Target, a DUF771 domain-containing protein from Dolosigranulum pigrum: MMQTLQVNIPVPSDMVLIKRVDYEAMLTRVEREKIWTMNDLEDITGRGQRWLKENILYVYRDELDLMQGGFVKFPEKRGEQWKFEARRMSDWLDVHLKEVM

Starting binder, a nanobody: QVQLVESGGGLVQAGGSLRLSCAASGSISNIINMGWYRQAPGKQRELVATITSSGSTFYADSVKGRFTISRDNAKNTVYLQMNSLKPEDTAVYYCRHIIKREGGATKYWGQGTQVTVSS

A model of the two together, with the target as the first chain:
Amino acid sequence: MMQTLQVNIPVPSDMVLIKRVDYEAMLTRVEREKIWTMNDLEDITGRGQRWLKENILYVYRDELDLMQGGFVKFPEKRGEQWKFEARRMSDWLDVHLKEVM
Amino acid sequence: QVQLVESGGGLVQAGGSLRLSCAASGSISNIINMGWYRQAPGKQRELVATITSSGSTFYADSVKGRFTISRDNAKNTVYLQMNSLKPEDTAVYYCRHIIKREGGATKYWGQGTQVTVSS
């Protein structure tokens, strides 16, 4: 016969209990909702900015450009920065892995 | 399959103009991008200009302001208008299309056309 001890541990008012799978899903969402810069894209792909512009960004502009329903902010004015939605850019890179490598 | 045929190359004096054409035939639906590349003797192939299906263009710095890429969707043809040509523009010019296929994009290349600019 197995003996067990049952205890009640109150959850502090500034804390919540969540399942591990729900916690892990939340962490994944936060990480994938980040905005990447050009430096981030260079680090992730191992390619320089010129290469990325010439082989990827301007080639696939119709599907990448935020103004055309994509997820990449193409600089239009002096001083504007590249911005990439991390989740969708990562998924896009996975599909186009042969071209980036 | 897709076949690309370049035309319009030749010999021209510095400061002159040429217009290259690239006609596409075969299974040419879902074109993502059309472009021109060039390769001079002893050098790597380099981008000259690209144009997307929606008409967005991109030019290499070395040709910006002198070259103009355009397309005729009805004829499945891309053009490169080359003005103010310089001896350093001497190269074999290649047409390239990127076409969306199941599972990704496929690149198709033409055989090339020679452009020679004499000083």

The site is mostly helical. The binder's CDR2 loop gathers around target D62 and reaches Q68, while CDR1 and CDR3 lie against target V59 and Y60. Numbering runs sequentially along each chain, without an antibody scheme.

Every structure here is computed, as is every verdict on binding; nothing is measured. Each step edits the incumbent, the best design so far, and is compared with it.

## Step 1: T52H

Is T to H at position 52 worth pursuing for binding?

Prediction: No, it binds far worse. Binder T52, in CDR2, hydrogen-bonds to target D62 and rests against it. Histidine yields no reliable model of the complex, perhaps because its ring needs more room.

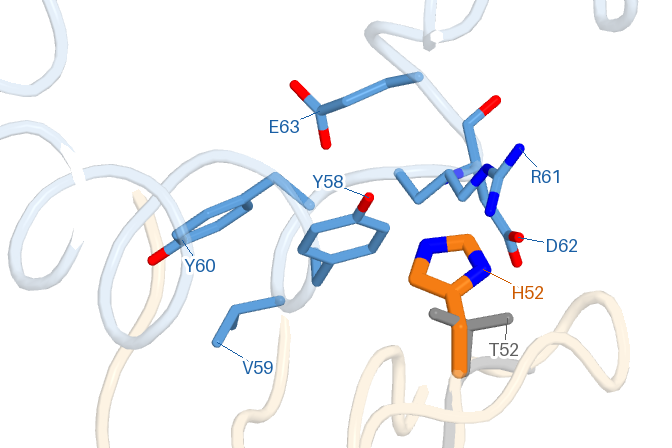
T52H overlaid on the earlier pose near target V59 and D62, with the old side chain gray, the new one orange and target residues blue. In every panel, a dashed line is a polar contact in that particular model; some don't hold up in repeat predictions, and the text doesn't count them.

## Step 2: T52I

Does T to I at position 52 strengthen the binder's hold?

Prediction: No, binding gets much weaker. Isoleucine keeps threonine's branched shape but has no hydroxyl to offer target D62, a plausible reason why no dependable pose emerges.

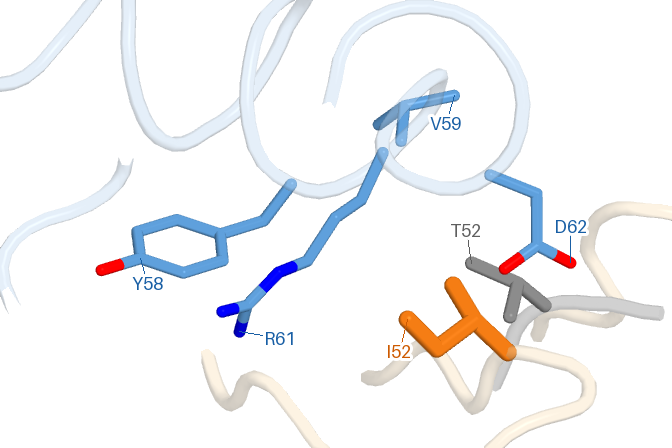
T52I beside target Y58, V59, R61 and D62.

## Step 3: N33W

Does N to W at position 33 gain or lose affinity?

Prediction: It loses a great deal. Binder N33, in CDR1, lies against target V59 and hydrogen-bonds to its backbone. Tryptophan leaves the placement uncertain; it is probably too large for such a close approach.

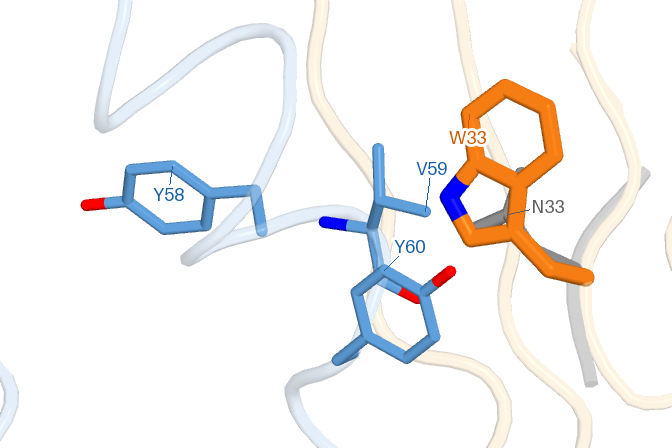
N33W overlaid on the earlier pose near target Y58, V59 and Y60.

## Step 4: T52K

Is T to K at position 52 a useful edit?

Prediction: No, it binds far worse. Lysine could in principle pair with acidic target D62, yet no credible complex forms. Its length may be wrong for the space threonine fills.

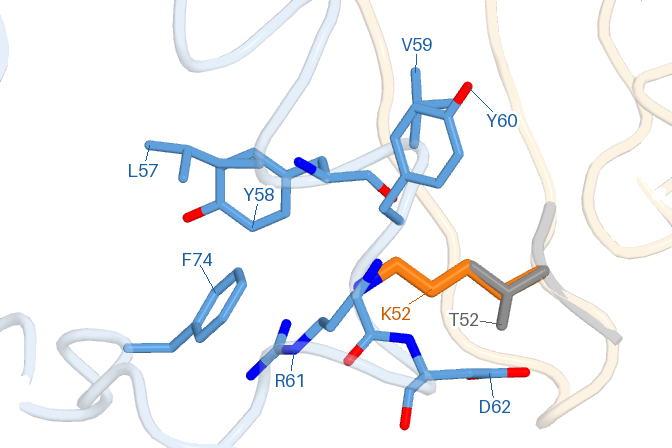
T52K overlaid on the earlier pose near target Y58, R61 and D62.

## Step 5: T52S

Does T to S at position 52 tighten binding?

Prediction: No, it weakens sharply. Serine keeps the hydrogen bond to target D62 but loses the packing, suggesting that threonine's methyl matters. New contacts elsewhere, including a salt bridge from binder E46 to target R50, do not compensate.

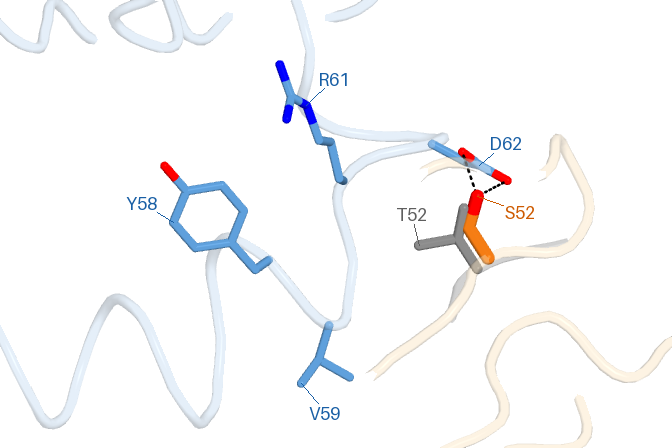
T52S beside target Y58, V59, R61 and D62.

## Step 6: S56Y

Which way does S to Y at position 56 move affinity?

Prediction: It gains affinity. Binder S56, in CDR2, only grazes target R61, D62 and Q68. Tyrosine packs against R61 and Q68 and hydrogen-bonds to Q68; a broad ring with a polar tip seems well suited to these long polar side chains. This variant becomes the incumbent.

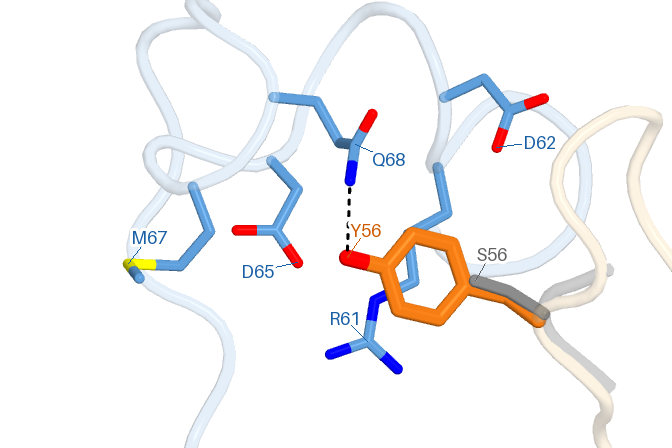
S56Y among target R61, D62, D65, M67 and Q68.

## Step 7: S54H

Is S to H at position 54 worth taking further?

Prediction: No, it binds far worse. Binder S54, in CDR2, hydrogen-bonds to target D62 through both backbone and side chain. Histidine keeps both interactions and adds packing, and binder S53 gains a bond to D62, so the contacts do not explain the drop.

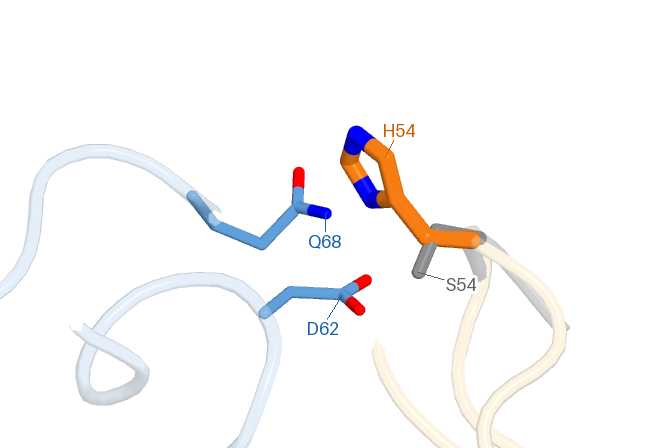
S54H beside target D62 and Q68.

## Step 8: T52S with Y56 present

Does T to S at position 52 firm up the new incumbent's grip?

Prediction: No, binding gets weaker. The penalty is milder than in step 5, but the pattern repeats: serine bonds to target D62 without packing against it. A hydroxyl alone appears insufficient.

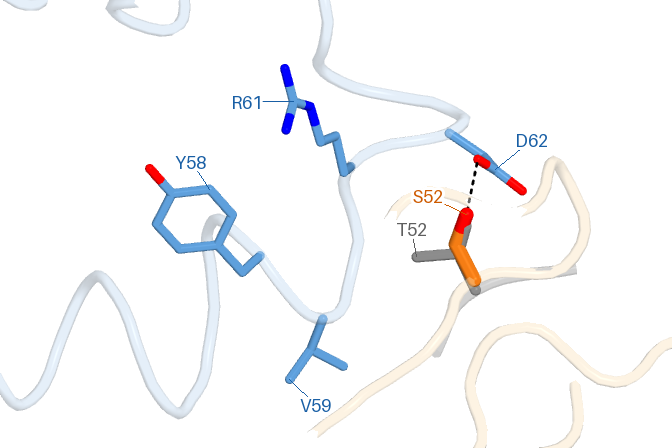
T52S in the Y56 design, near target Y58, V59, R61 and D62.

## Step 9: I32T

Does I to T at position 32 raise or lower affinity?

Prediction: It lowers it greatly. Binder I32, in CDR1, leans on target Y60, whereas the smaller, more polar threonine makes no lasting contact. Losing that hydrophobic cover probably outweighs an added hydrogen bond between binder S53 and target D62.

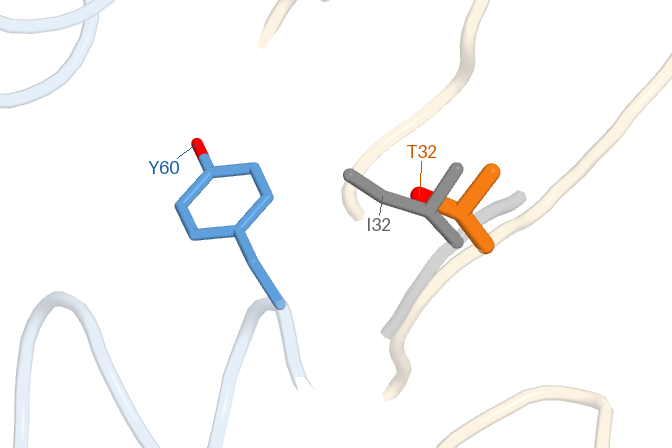
I32T beside target Y60.

## Step 10: N33D

Is N to D at position 33 promising for binding?

Prediction: No, it binds far worse. Aspartate has asparagine's shape but lacks its hydrogen-bond donor. The contacts with target V59 disappear, and the binder adopts a different pose, with its D33 packed and salt-bridged against target R61. An attractive charge pair evidently need not mean a better interface.

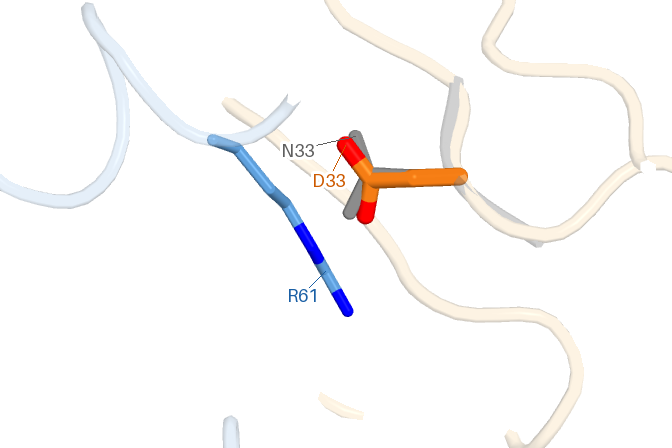
N33D beside target R61, with the old binder overlaid on the new pose.

## Step 11: Y56G

Does Y to G at position 56 strengthen the interaction?

Prediction: No, it weakens it. Glycine gives up tyrosine's contacts with target R61 and Q68. Binder S54 picks up a hydrogen bond to Q68, but that apparently cannot replace the ring. Y56 stays.

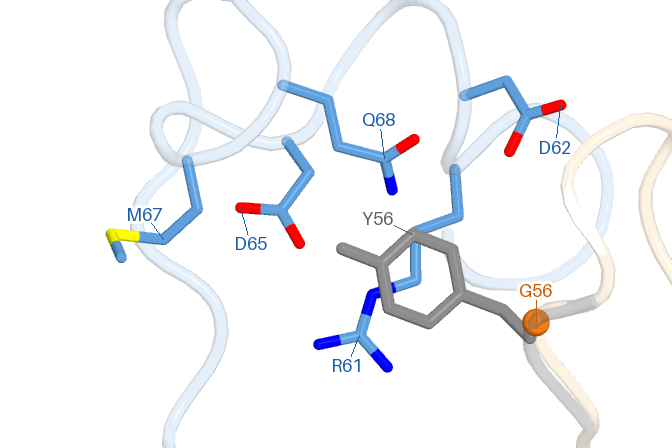
Y56G among target R61, D62, D65, M67 and Q68.

## Step 12: S53E

What does S to E at position 53 do to affinity?

Prediction: It loses a lot. Binder S53, in CDR2, hydrogen-bonds to target D62 through its backbone. Glutamate preserves that bond but brings a negative charge close to the aspartate, making repulsion the likely cause.

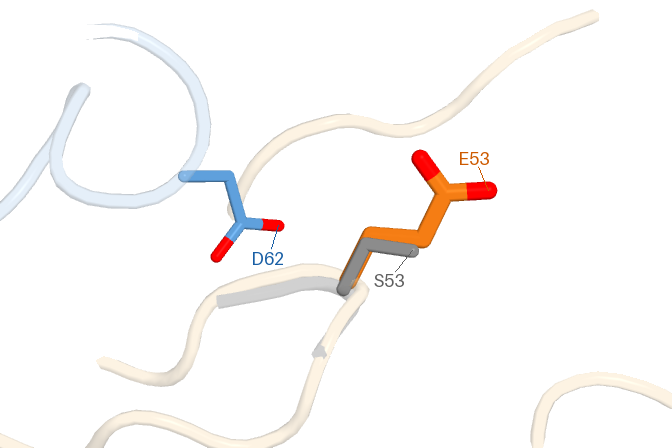
S53E beside target D62.

## Step 13: N33V

Does N to V at position 33 merit pursuing?

Prediction: No, it binds far worse, with no trustworthy pose. Valine is compact, but its side chain cannot hydrogen-bond to the backbone of target V59. Together with tryptophan and aspartate, it suggests that this position needs both modest size and a donor.

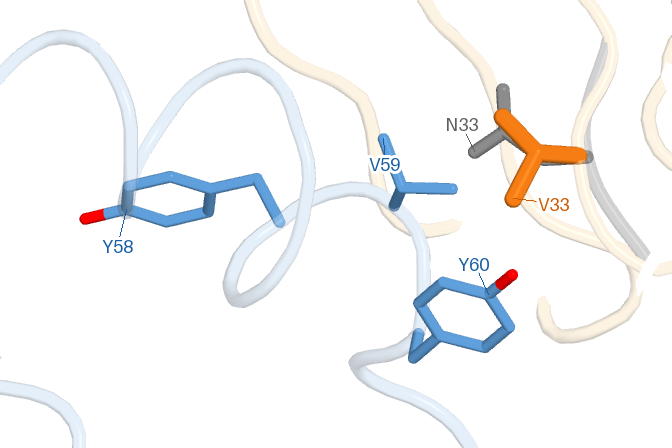
N33V overlaid on the earlier pose near target Y58, V59 and Y60.

## Step 14: T52F

Does T to F at position 52 improve the binder's hold?

Prediction: No, binding gets much weaker, and no convincing pose is found. Phenylalanine adds bulk and removes the hydroxyl that bonds to target D62; either could be responsible.

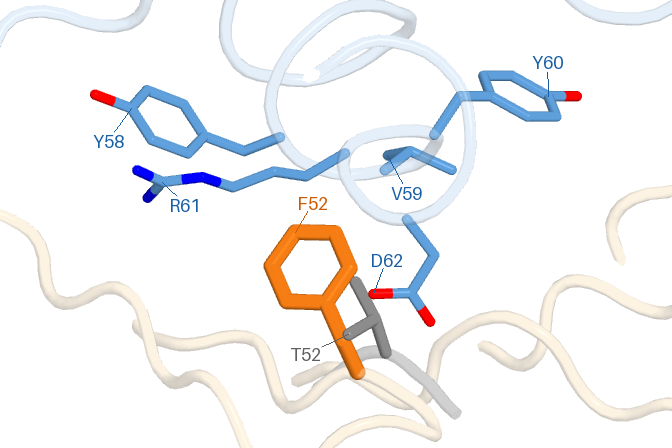
T52F overlaid on the earlier pose near target V59, R61 and D62.

## Step 15: G104H

Is affinity gained or lost with G to H at position 104?

Prediction: It is gained. Binder G104, in CDR3, has no persistent contact with the target. Histidine hydrogen-bonds to target E99, a natural partner for its ring NH. Binder K100 also bonds to target H96, and the backbone of binder A105 to E99, so the benefit may be spread along the loop. This is the new incumbent.

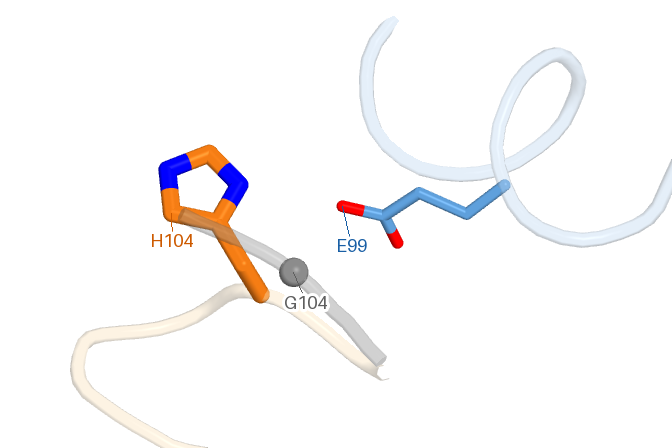
G104H beside target E99.

## Step 16: A105H

Is A to H at position 105 worth having for binding?

Prediction: Yes, it binds better. Binder A105, in CDR3, touches target Y60 and bonds to E99 through its backbone. Histidine keeps those contacts, packs against target H96 and E99, and hydrogen-bonds to E63, H96 and E99. A ring that can both donate and accept seems to suit this mixed aromatic and acidic patch.

Binder K100 loses its bond to target H96, while binder S54 regains target Q68 and binder I98 settles against target Y60. The edit joins Y56 and H104 in the incumbent.

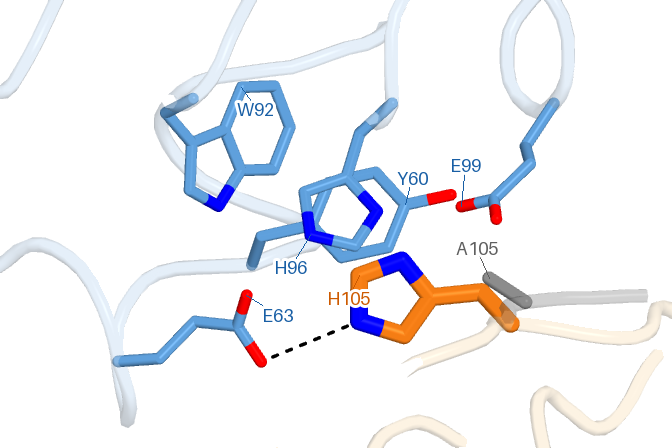
A105H among target Y60, E63, W92, H96 and E99.

## Step 17: I98M

Does I to M at position 98 make binding stronger?

Prediction: No, it gets weaker. Binder I98, in CDR3, packs against target Y60. Methionine reaches target V59 as well, but binder S54 loses its bond to target Q68. That loss, or methionine's greater flexibility, may account for the result.

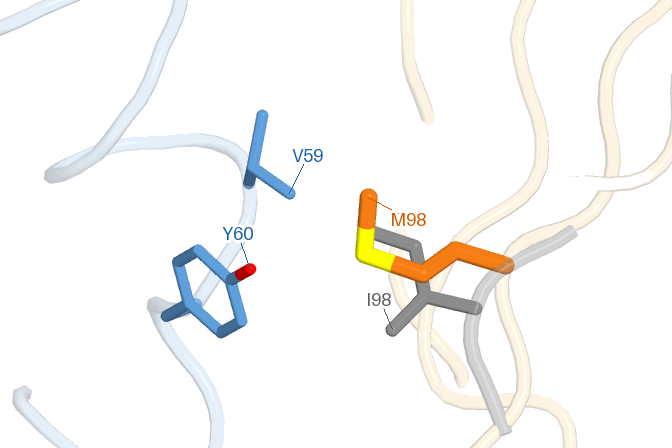
I98M beside target V59 and Y60.

## What this target wants

The best design carries S56Y, G104H and A105H. It is predicted to bind far better than the start, with a confidently modelled interface.

Final sequence: QVQLVESGGGLVQAGGSLRLSCAASGSISNIINMGWYRQAPGKQRELVATITSSGYTFYADSVKGRFTISRDNAKNTVYLQMNSLKPEDTAVYYCRHIIKREGHHTKYWGQGTQVTVSS

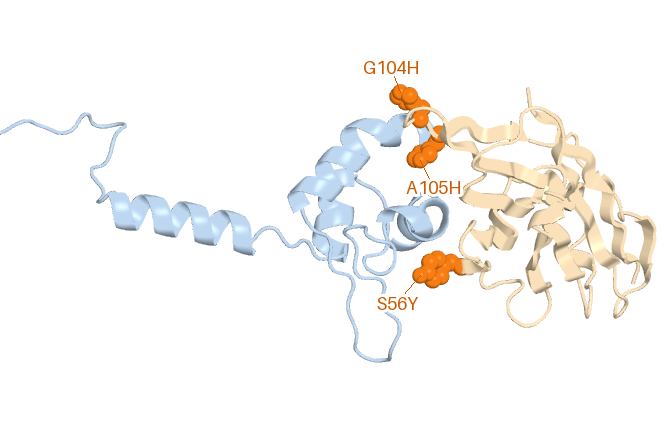
The final complex, with the target pale blue, the binder pale orange and side chains that differ from the start as orange spheres.

Around target D62, the predictions favor small, neutral, polar residues: threonine at binder position 52, for both hydroxyl and packing, and serines at 53 and 54. They favor asparagine at binder position 33 for the backbone of target V59, and isoleucines at 32 and 98 against target Y60. Binder L47 and F58 pack on target E54, and F58 on target Y58, though neither was varied.

The predicted gains come from placing polar rings where small residues make limited contact: tyrosine at binder position 56 for target R61 and Q68, and histidines at 104 and 105 for the patch around target E99. In the final model, binder K100 also forms a salt bridge with target E63, and binder K107 bonds to the backbone of target V100.

The predictions argue against extra bulk at binder positions 33, 52 and 54, negative charge at 33 or 53, trimming 32, 52 or 56, and methionine at 98. They favor preserving the fit around target V59, Y60 and D62 while building outward from it.